Engineer: A lone histidine sits in a loop at this site on a putative adenylate kinase from Halobacteriales, and we have a 71-residue minibinder to refine against it.

Target: MRVAVTGTPGTGKTTATELVDTDLELVHLNDVIRDEDLATGRDEDRDSLVADLDAVDDWLDDRDDLLIDSHLAHRFDADRVVVLRCHPEELERRLEERGEPRAKAEENAESEALDVILAEAVERHGEESVYEIDATDSDPESIAREIERVIDGEREPSAGTVSFIDYL

Starting binder: RRRRRRRRRRRRRRYYIDYDSPFSEEELEFLRFLVEIVAEIKEFFEKNGLDEEDLQKVVFSIARLFFRSLQ

Predicted complex (target, then binder):
Amino acid sequence: MRVAVTGTPGTGKTTATELVDTDLELVHLNDVIRDEDLATGRDEDRDSLVADLDAVDDWLDDRDDLLIDSHLAHRFDADRVVVLRCHPEELERRLEERGEPRAKAEENAESEALDVILAEAVERHGEESVYEIDATDSDPESIAREIERVIDGEREPSAGTVSFIDYL
Amino acid sequence: RRRRRRRRRRRRRRYYIDYDSPFSEEELEFLRFLVEIVAEIKEFFEKNGLDEEDLQKVVFSIARLFFRSLQ
Repeated sequence: MRVAVTGTPGTGKTTATELVDTDLELVHLNDVIRDEDLATGRDEDRDSLVADLDAVDDWLDDRDDLLIDSHLAHRFDADRVVVLRCHPEELERRLEERGEPRAKAEENAESEALDVILAEAVERHGEESVYEIDATDSDPESIAREIERVIDGEREPSAGTVSFIDYL
Repeated sequence: RRRRRRRRRRRRRRYYIDYDSPFSEEELEFLRFLVEIVAEIKEFFEKNGLDEEDLQKVVFSIARLFFRSLQ
């Protein structure tokens, strides 16, 4: 079984997935991309590696029973897709506290307000496979317990139930 | 394996792992334009007393169109 945990940068994916009690193998996919050299190259203007999606697909194809953490996790095959949501104002606060430039924090907040990652997840996987979790005011352990309920099939799919239109 | 067929459909977009935004600069400019459009639609709904639940559905539909335009 494969469970993807995705969401806008700053929603707390990595912290929450590290607290999940599961027999699934936790994969921090962005670390794997760096460590296994699954990149097409580096974009110097953005100071970032560019993921090679075909190489990542090949790396994942040899593996099973995964909990996949990445803002890109929903771009790969999965049985269940968890989308962490966070109110855009709180997202900005978290990103700025981590030292991200204000412009970057605003970009992510606008993306979150427009449901972009949620829409991408629903388009690829269908509504029946997508599970929204609102992480705005929840501690990481509570989010981990909700992810466990998704893994165990003890929670219904939900998409489009969290709205941040008030930010706009 | 099915990687070659899938790669052809998505080969133009770059996916950054060290950059805390999932979008190119061109995509970000379009995103900001959509934010302005949604703000105008929201004001229209409020002015005319239209149902906020319908507004949420409209915004989600716009997000799905935006995603398709990136592909």

Analyst: That histidine is the target's H71. Every structure and binding outcome here is computed, not measured. Each trial makes replacements in the template, meaning the best binder so far.

Engineer: Does Y19G, in the binder's loop, give stronger binding than the starting design?

Analyst: Yes, stronger binding is predicted, so Y19G enters the template. The tyrosine lies against target R46 and K104 and hydrogen-bonds to K104, while glycine only grazes target P9 and E100. Binder I17 gains contacts with target N30 and A51, though two salt bridges elsewhere go. Glycine's flexibility may let the loop settle more comfortably.

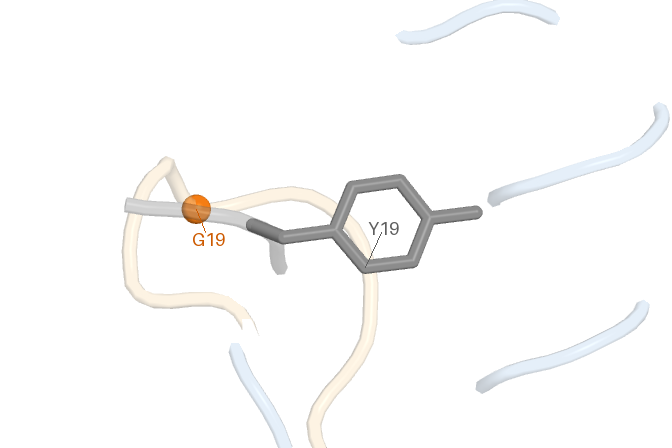
Y19G, with the old binder laid onto the new pose and no target residue near enough to draw; close-ups show old side chains gray, new ones orange and target residues blue. Only one of the repeated predictions is pictured each time, with dashes for its possible hydrogen bonds; only those that persist from model to model count as bonds in the text.

Engineer: Does P22L, further along the loop, make the binder stick better?

Analyst: Yes, it improves predicted binding and is carried forward. Both residues rest on target P9 and H71, but leucine gives up proline's contacts with target I117 and R75. Binder R13 regains its salt bridge to target E120, and binder G19 gains a backbone hydrogen bond to target K104. Perhaps removing the rigid ring helps the neighbors fit.

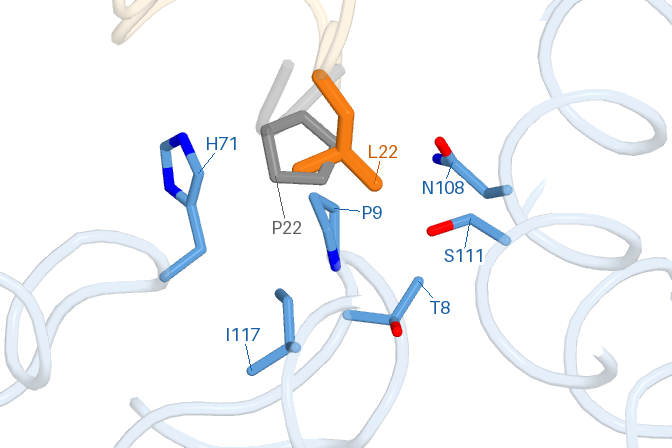
P22L with target P9, H71 and I117.

Engineer: What is the predicted effect of R14K?

Analyst: None. Either loop residue forms a salt bridge with target D43 and lies against target V50, so a long, positive side chain seems sufficient. The template keeps arginine.

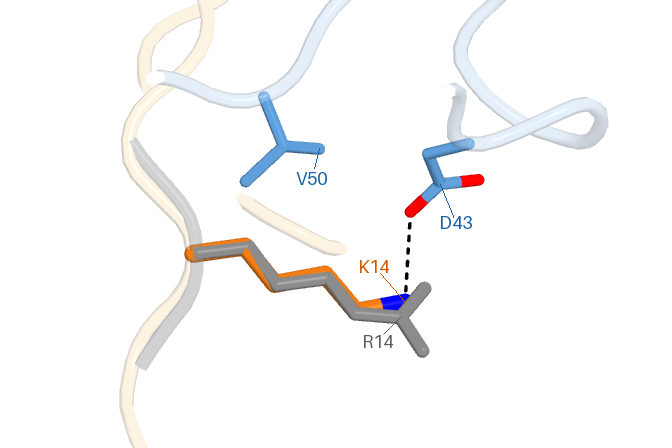
R14K with target D43 and V50.

Engineer: Does Y15F, next door, bind more strongly than the template?

Analyst: No, predicted binding matches the template's. Phenylalanine keeps the backbone hydrogen bond to target A51 and the packing against target L53, L72 and R75. Only the hydroxyl's bond to R75 goes, and it appears dispensable.

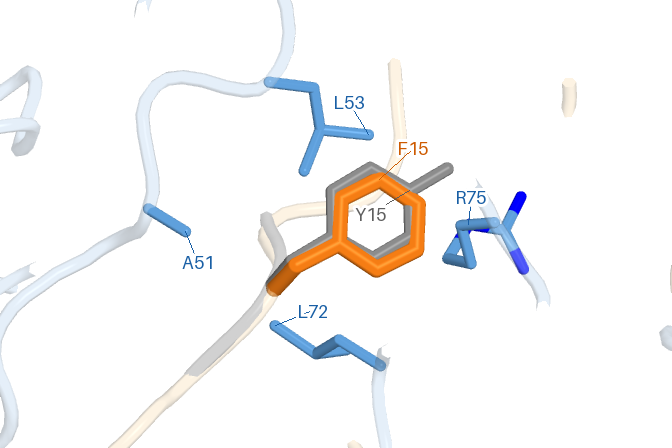
Y15F with target A51, L53, L72 and R75.

Engineer: What is your view of L31W in helix 2 together with E52K in helix 3?

Analyst: The pair makes predicted binding worse and is dropped. Tryptophan presses on target E110, S111, L114 and V116, where leucine makes only light contact, and lysine turns a like-charge approach to target D166 into a salt bridge. But binder L22 loses target H71, and binder F23 loses target S111. The bulky ring may displace the loop, though neither replacement is isolated.

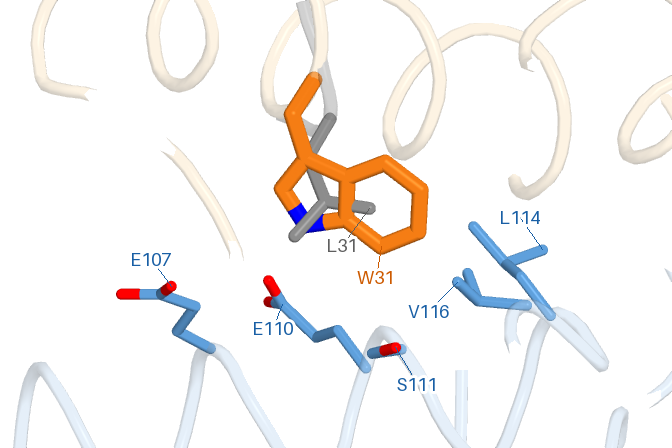
L31W with target E110, S111, L114 and V116.

Engineer: Give me a verdict on the predicted effect of I17V in the loop plus F67Y in helix 3.

Analyst: Improvement. Both join the template. Valine keeps isoleucine's packing on target N30, I33, R34 and L49 and adds A51, while losing a backbone hydrogen bond to R34. Position 67 shifts from target V116 and E120 to E120 and E123, a polar setting that may suit tyrosine. Binder L31, V35 and A63 also gain packing. The credit can't be split between the two.

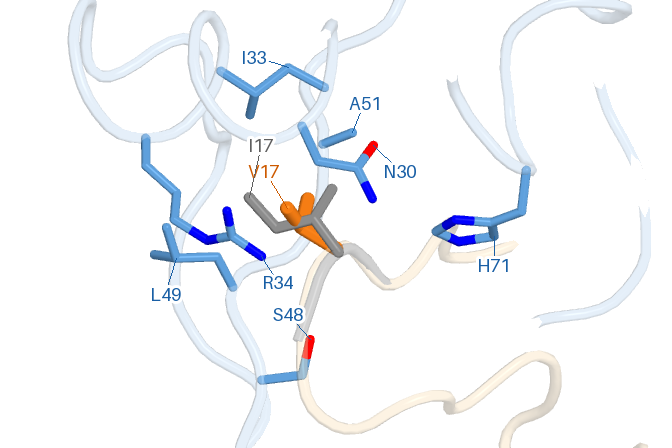
I17V with target N30, I33, R34, L49 and A51.

Engineer: Does the charge reversal R13E strengthen binding?

Analyst: No, binding is predicted to weaken, so arginine stays. In the loop it bridges to target E120 despite sitting near the positive target R75. Glutamate pairs with R75 instead, and binder Y15 loses its hydrogen bond to that residue. E120 seems to be the more useful partner.

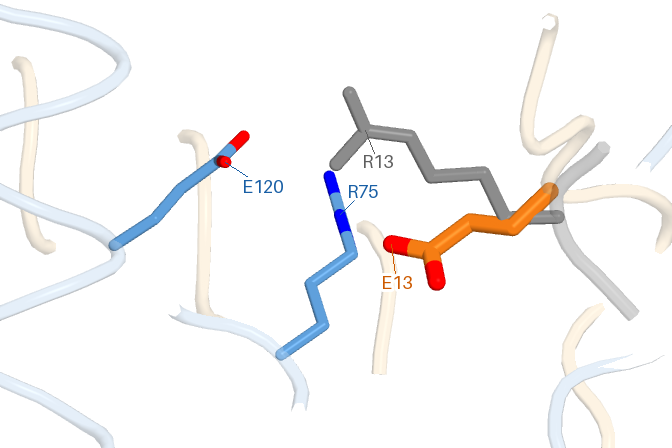
R13E with target R75 and E120.

Engineer: Would L22K help the binder hold on?

Analyst: No, it makes predicted binding far worse. Lysine keeps leucine's contact with target P9 but loses H71. Binder G19 and S21 lose their hydrogen bonds to target K104, and binder F23 comes off target V116. A charge probably fits this spot poorly and unsettles the surrounding loop.

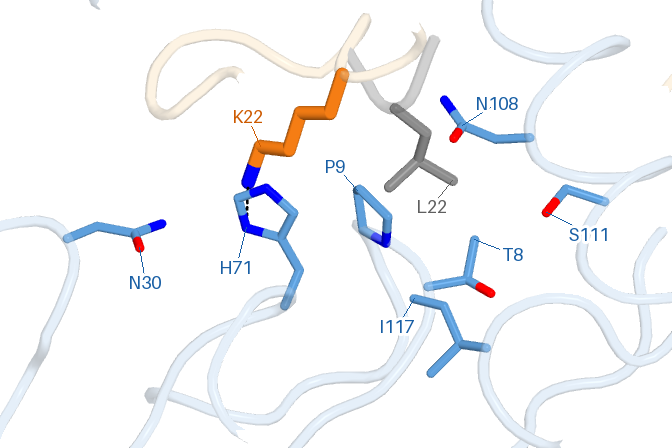
L22K with target P9, H71 and I117.

Engineer: And the predicted consequence of D20G?

Analyst: None. Glycine keeps this loop position's backbone hydrogen bond to target N108. It gives up some packing and a salt bridge to target R98, but also escapes the like charge of target E100, so the effects may cancel.

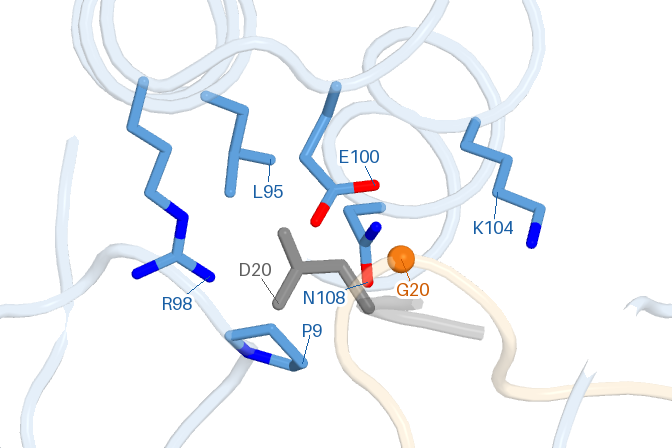
D20G with target P9, R98, E100 and N108.

Engineer: Do D18S in the loop and R32I in helix 2 together bring stronger binding?

Analyst: No, predicted binding weakens. Serine keeps the hydrogen bonds to target S48 and L49 but loses aspartate's salt bridge to target R34. Isoleucine only brushes target E110, which arginine pairs with. Losing these charge pairs plausibly explains it, but either replacement could be responsible.

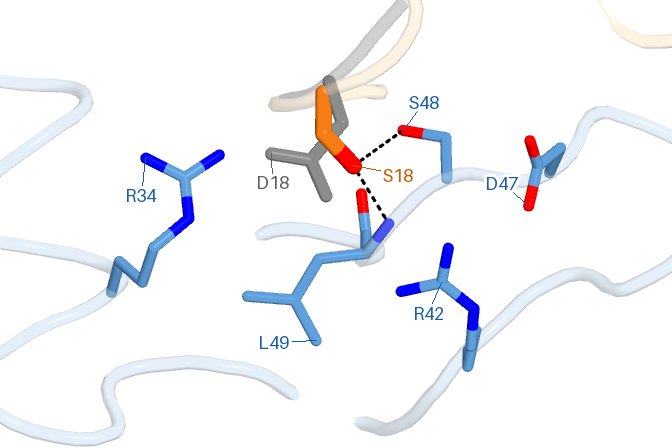
D18S with target R34, S48 and L49.

Engineer: Does Y15F improve the grip now that the template carries V17 and Y67?

Analyst: No, predicted binding stays roughly where it is. Again the hydrogen bond to target R75 goes, while the packing and the backbone bond to target A51 remain.

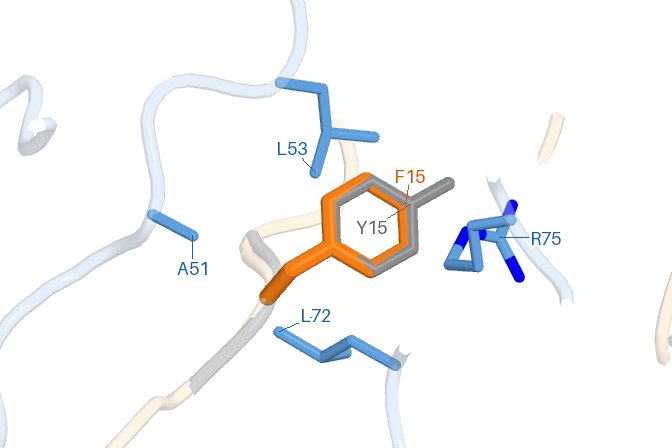
Y15F with target A51, L53, L72 and R75.

Engineer: Sum up the prediction for F66M, in helix 3.

Analyst: No real change. Phenylalanine rests on target V116, and methionine hardly reaches it, so close packing here seems optional.

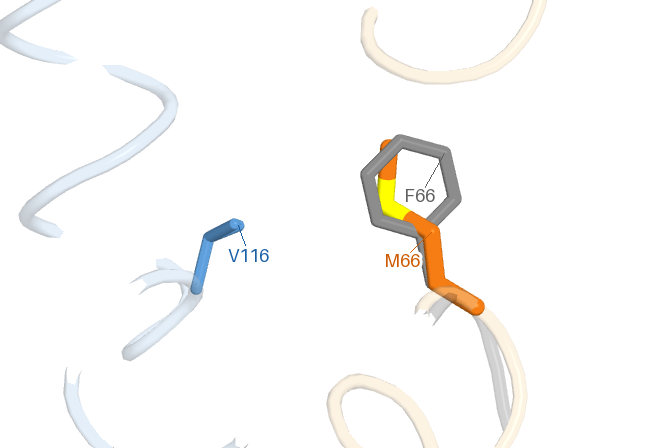
F66M with target V116.

Engineer: Is binding stronger with E52Y than with the template?

Analyst: No, the two are predicted to be about equal. The glutamate has no lasting contact with the target, and tyrosine merely skims target S163, I165 and D166. This position appears peripheral.

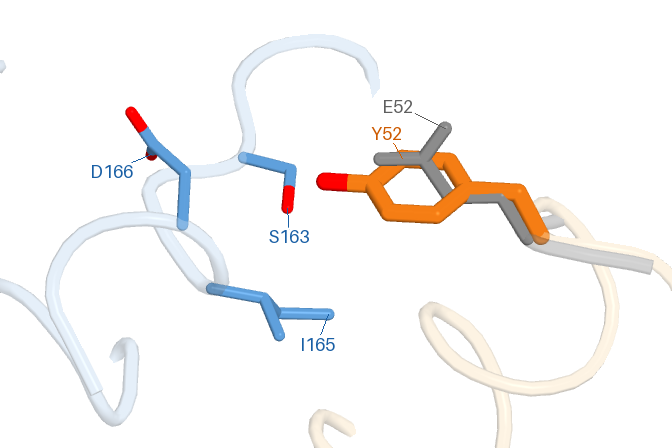
E52Y with target S163, I165 and D166.

Engineer: What about Y15L: does it stick better?

Analyst: No, modelled binding stays about level. Leucine still lies against target L53, L72 and R75 and keeps the backbone bond to A51. With tyrosine, phenylalanine and leucine all serving, the position seems to need hydrophobic bulk but no ring.

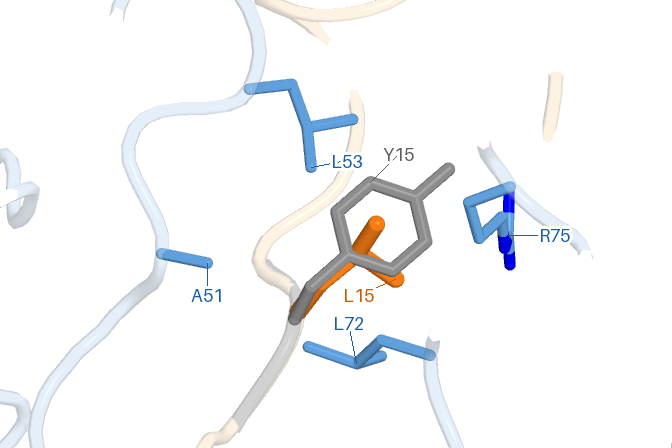
Y15L with target A51, L53, L72 and R75.

Engineer: A verdict on the predicted effect of R32H?

Analyst: None. Histidine trades arginine's salt bridge with target E110 for a hydrogen bond, so a polar contact may be enough here.

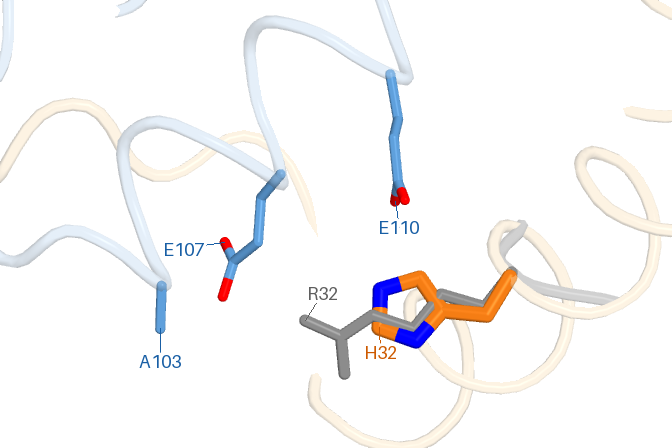
R32H with target A103, E107 and E110.

Engineer: Do Y16E and S21D, both in the loop, strengthen binding?

Analyst: No, predicted binding is far weaker. Tyrosine hydrogen-bonds to target D43 and lies across target R46, S48 and V50. Glutamate loses V50 and puts a negative charge beside D43. At position 21, serine's hydrogen bond to target K104 gives way to salt bridges with K104 and R46, but aspartate also sits near target E107. Repulsion and lost ring packing may outweigh the new bridges, though neither replacement appears alone.

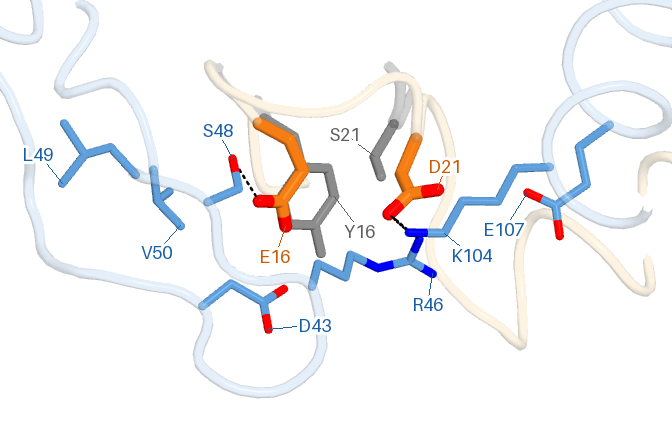
Y16E and S21D with target D43, R46, V50, K104 and E107.

Engineer: Does V38A, in helix 2, make for a better hold?

Analyst: No, predicted binding is roughly unchanged. Alanine has little of valine's contact with target L114 and L168, and binder L31 and V35 also lose L114. Binder I62 picks up L114 and binder K42 packs against L168, which may compensate.

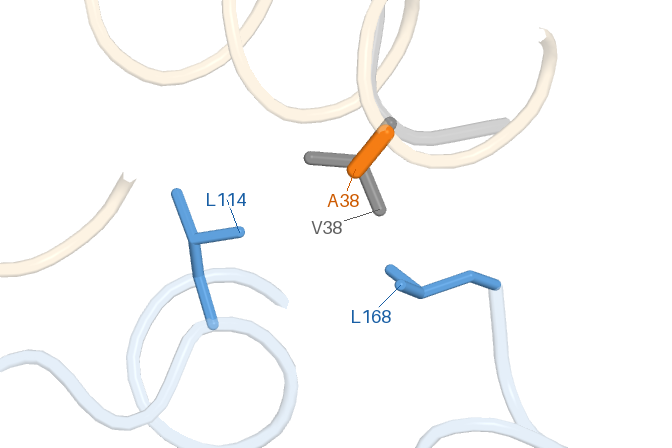
V38A with target L114 and L168.

Engineer: What is predicted for R14K on the current template?

Analyst: Neutral. Lysine again reproduces arginine's contacts with target D43 and V50. Binder Y15 loses its hydrogen bond to target R75 at no apparent cost.

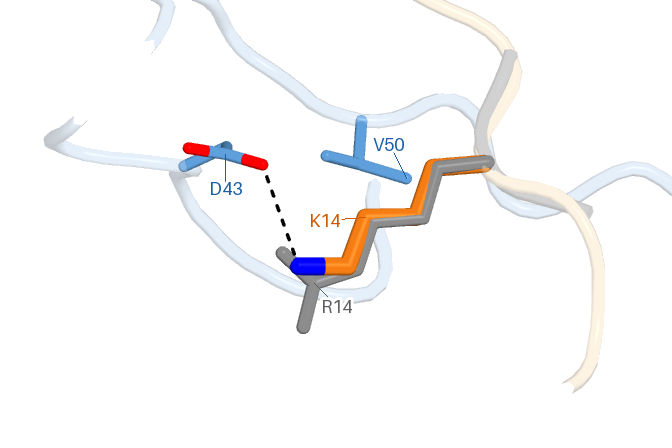
R14K with target D43 and V50.

Engineer: Does R12N give stronger binding than the template?

Analyst: No, computed binding is about the same. Neither residue makes a lasting contact with the target from this loop position, which probably explains the indifference.

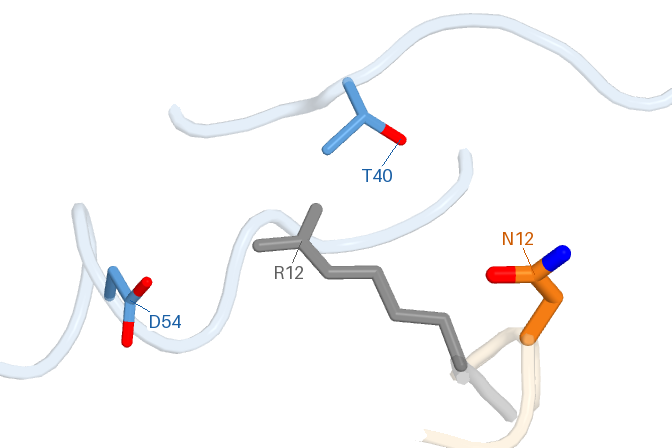
R12N with target T40 and D54.

Engineer: Which design comes out best overall?

Analyst: The template carrying I17V, Y19G, P22L and F67Y. It is predicted to bind far better than the starting design, and its modelled interface is a confident one.

Final binder: RRRRRRRRRRRRRRYYVDGDSLFSEEELEFLRFLVEIVAEIKEFFEKNGLDEEDLQKVVFSIARLFYRSLQ

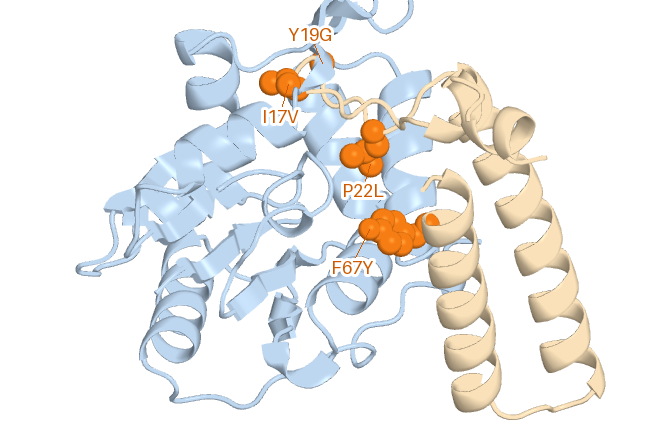
The whole final complex, with the target pale blue, the binder pale orange and side chains that differ from the start as orange spheres.

Engineer: So what does this target want from a binder?

Analyst: The predictions favor a loop, binder positions 13 to 23, whose backbone hydrogen-bonds to target S48, L49 and A51. Within it they favor arginine at 13 for target E120, a positive side chain at 14 for target D43, hydrophobic bulk at 15, glycine over tyrosine at 19, and leucine at 22 against target P9 and H71. Y16, V17 and D18 are worth keeping, though the evidence comes only from paired replacements.

The binder's helices supply the rest. L31, V35 and V59 gather around target L114, and R64, Y67 and R68 meet target E123. F60 covers target L118, A119 and V122, although no trial probes it. Positions 12, 20, 32, 38, 52 and 66 each tolerate a replacement.

The predictions argue against lysine at 22 and glutamate at 13, and against the pairs Y16E with S21D, L31W with E52K, and D18S with R32I. Extra contacts or salt bridges do not by themselves raise predicted binding, and how well the loop sits appears to matter more.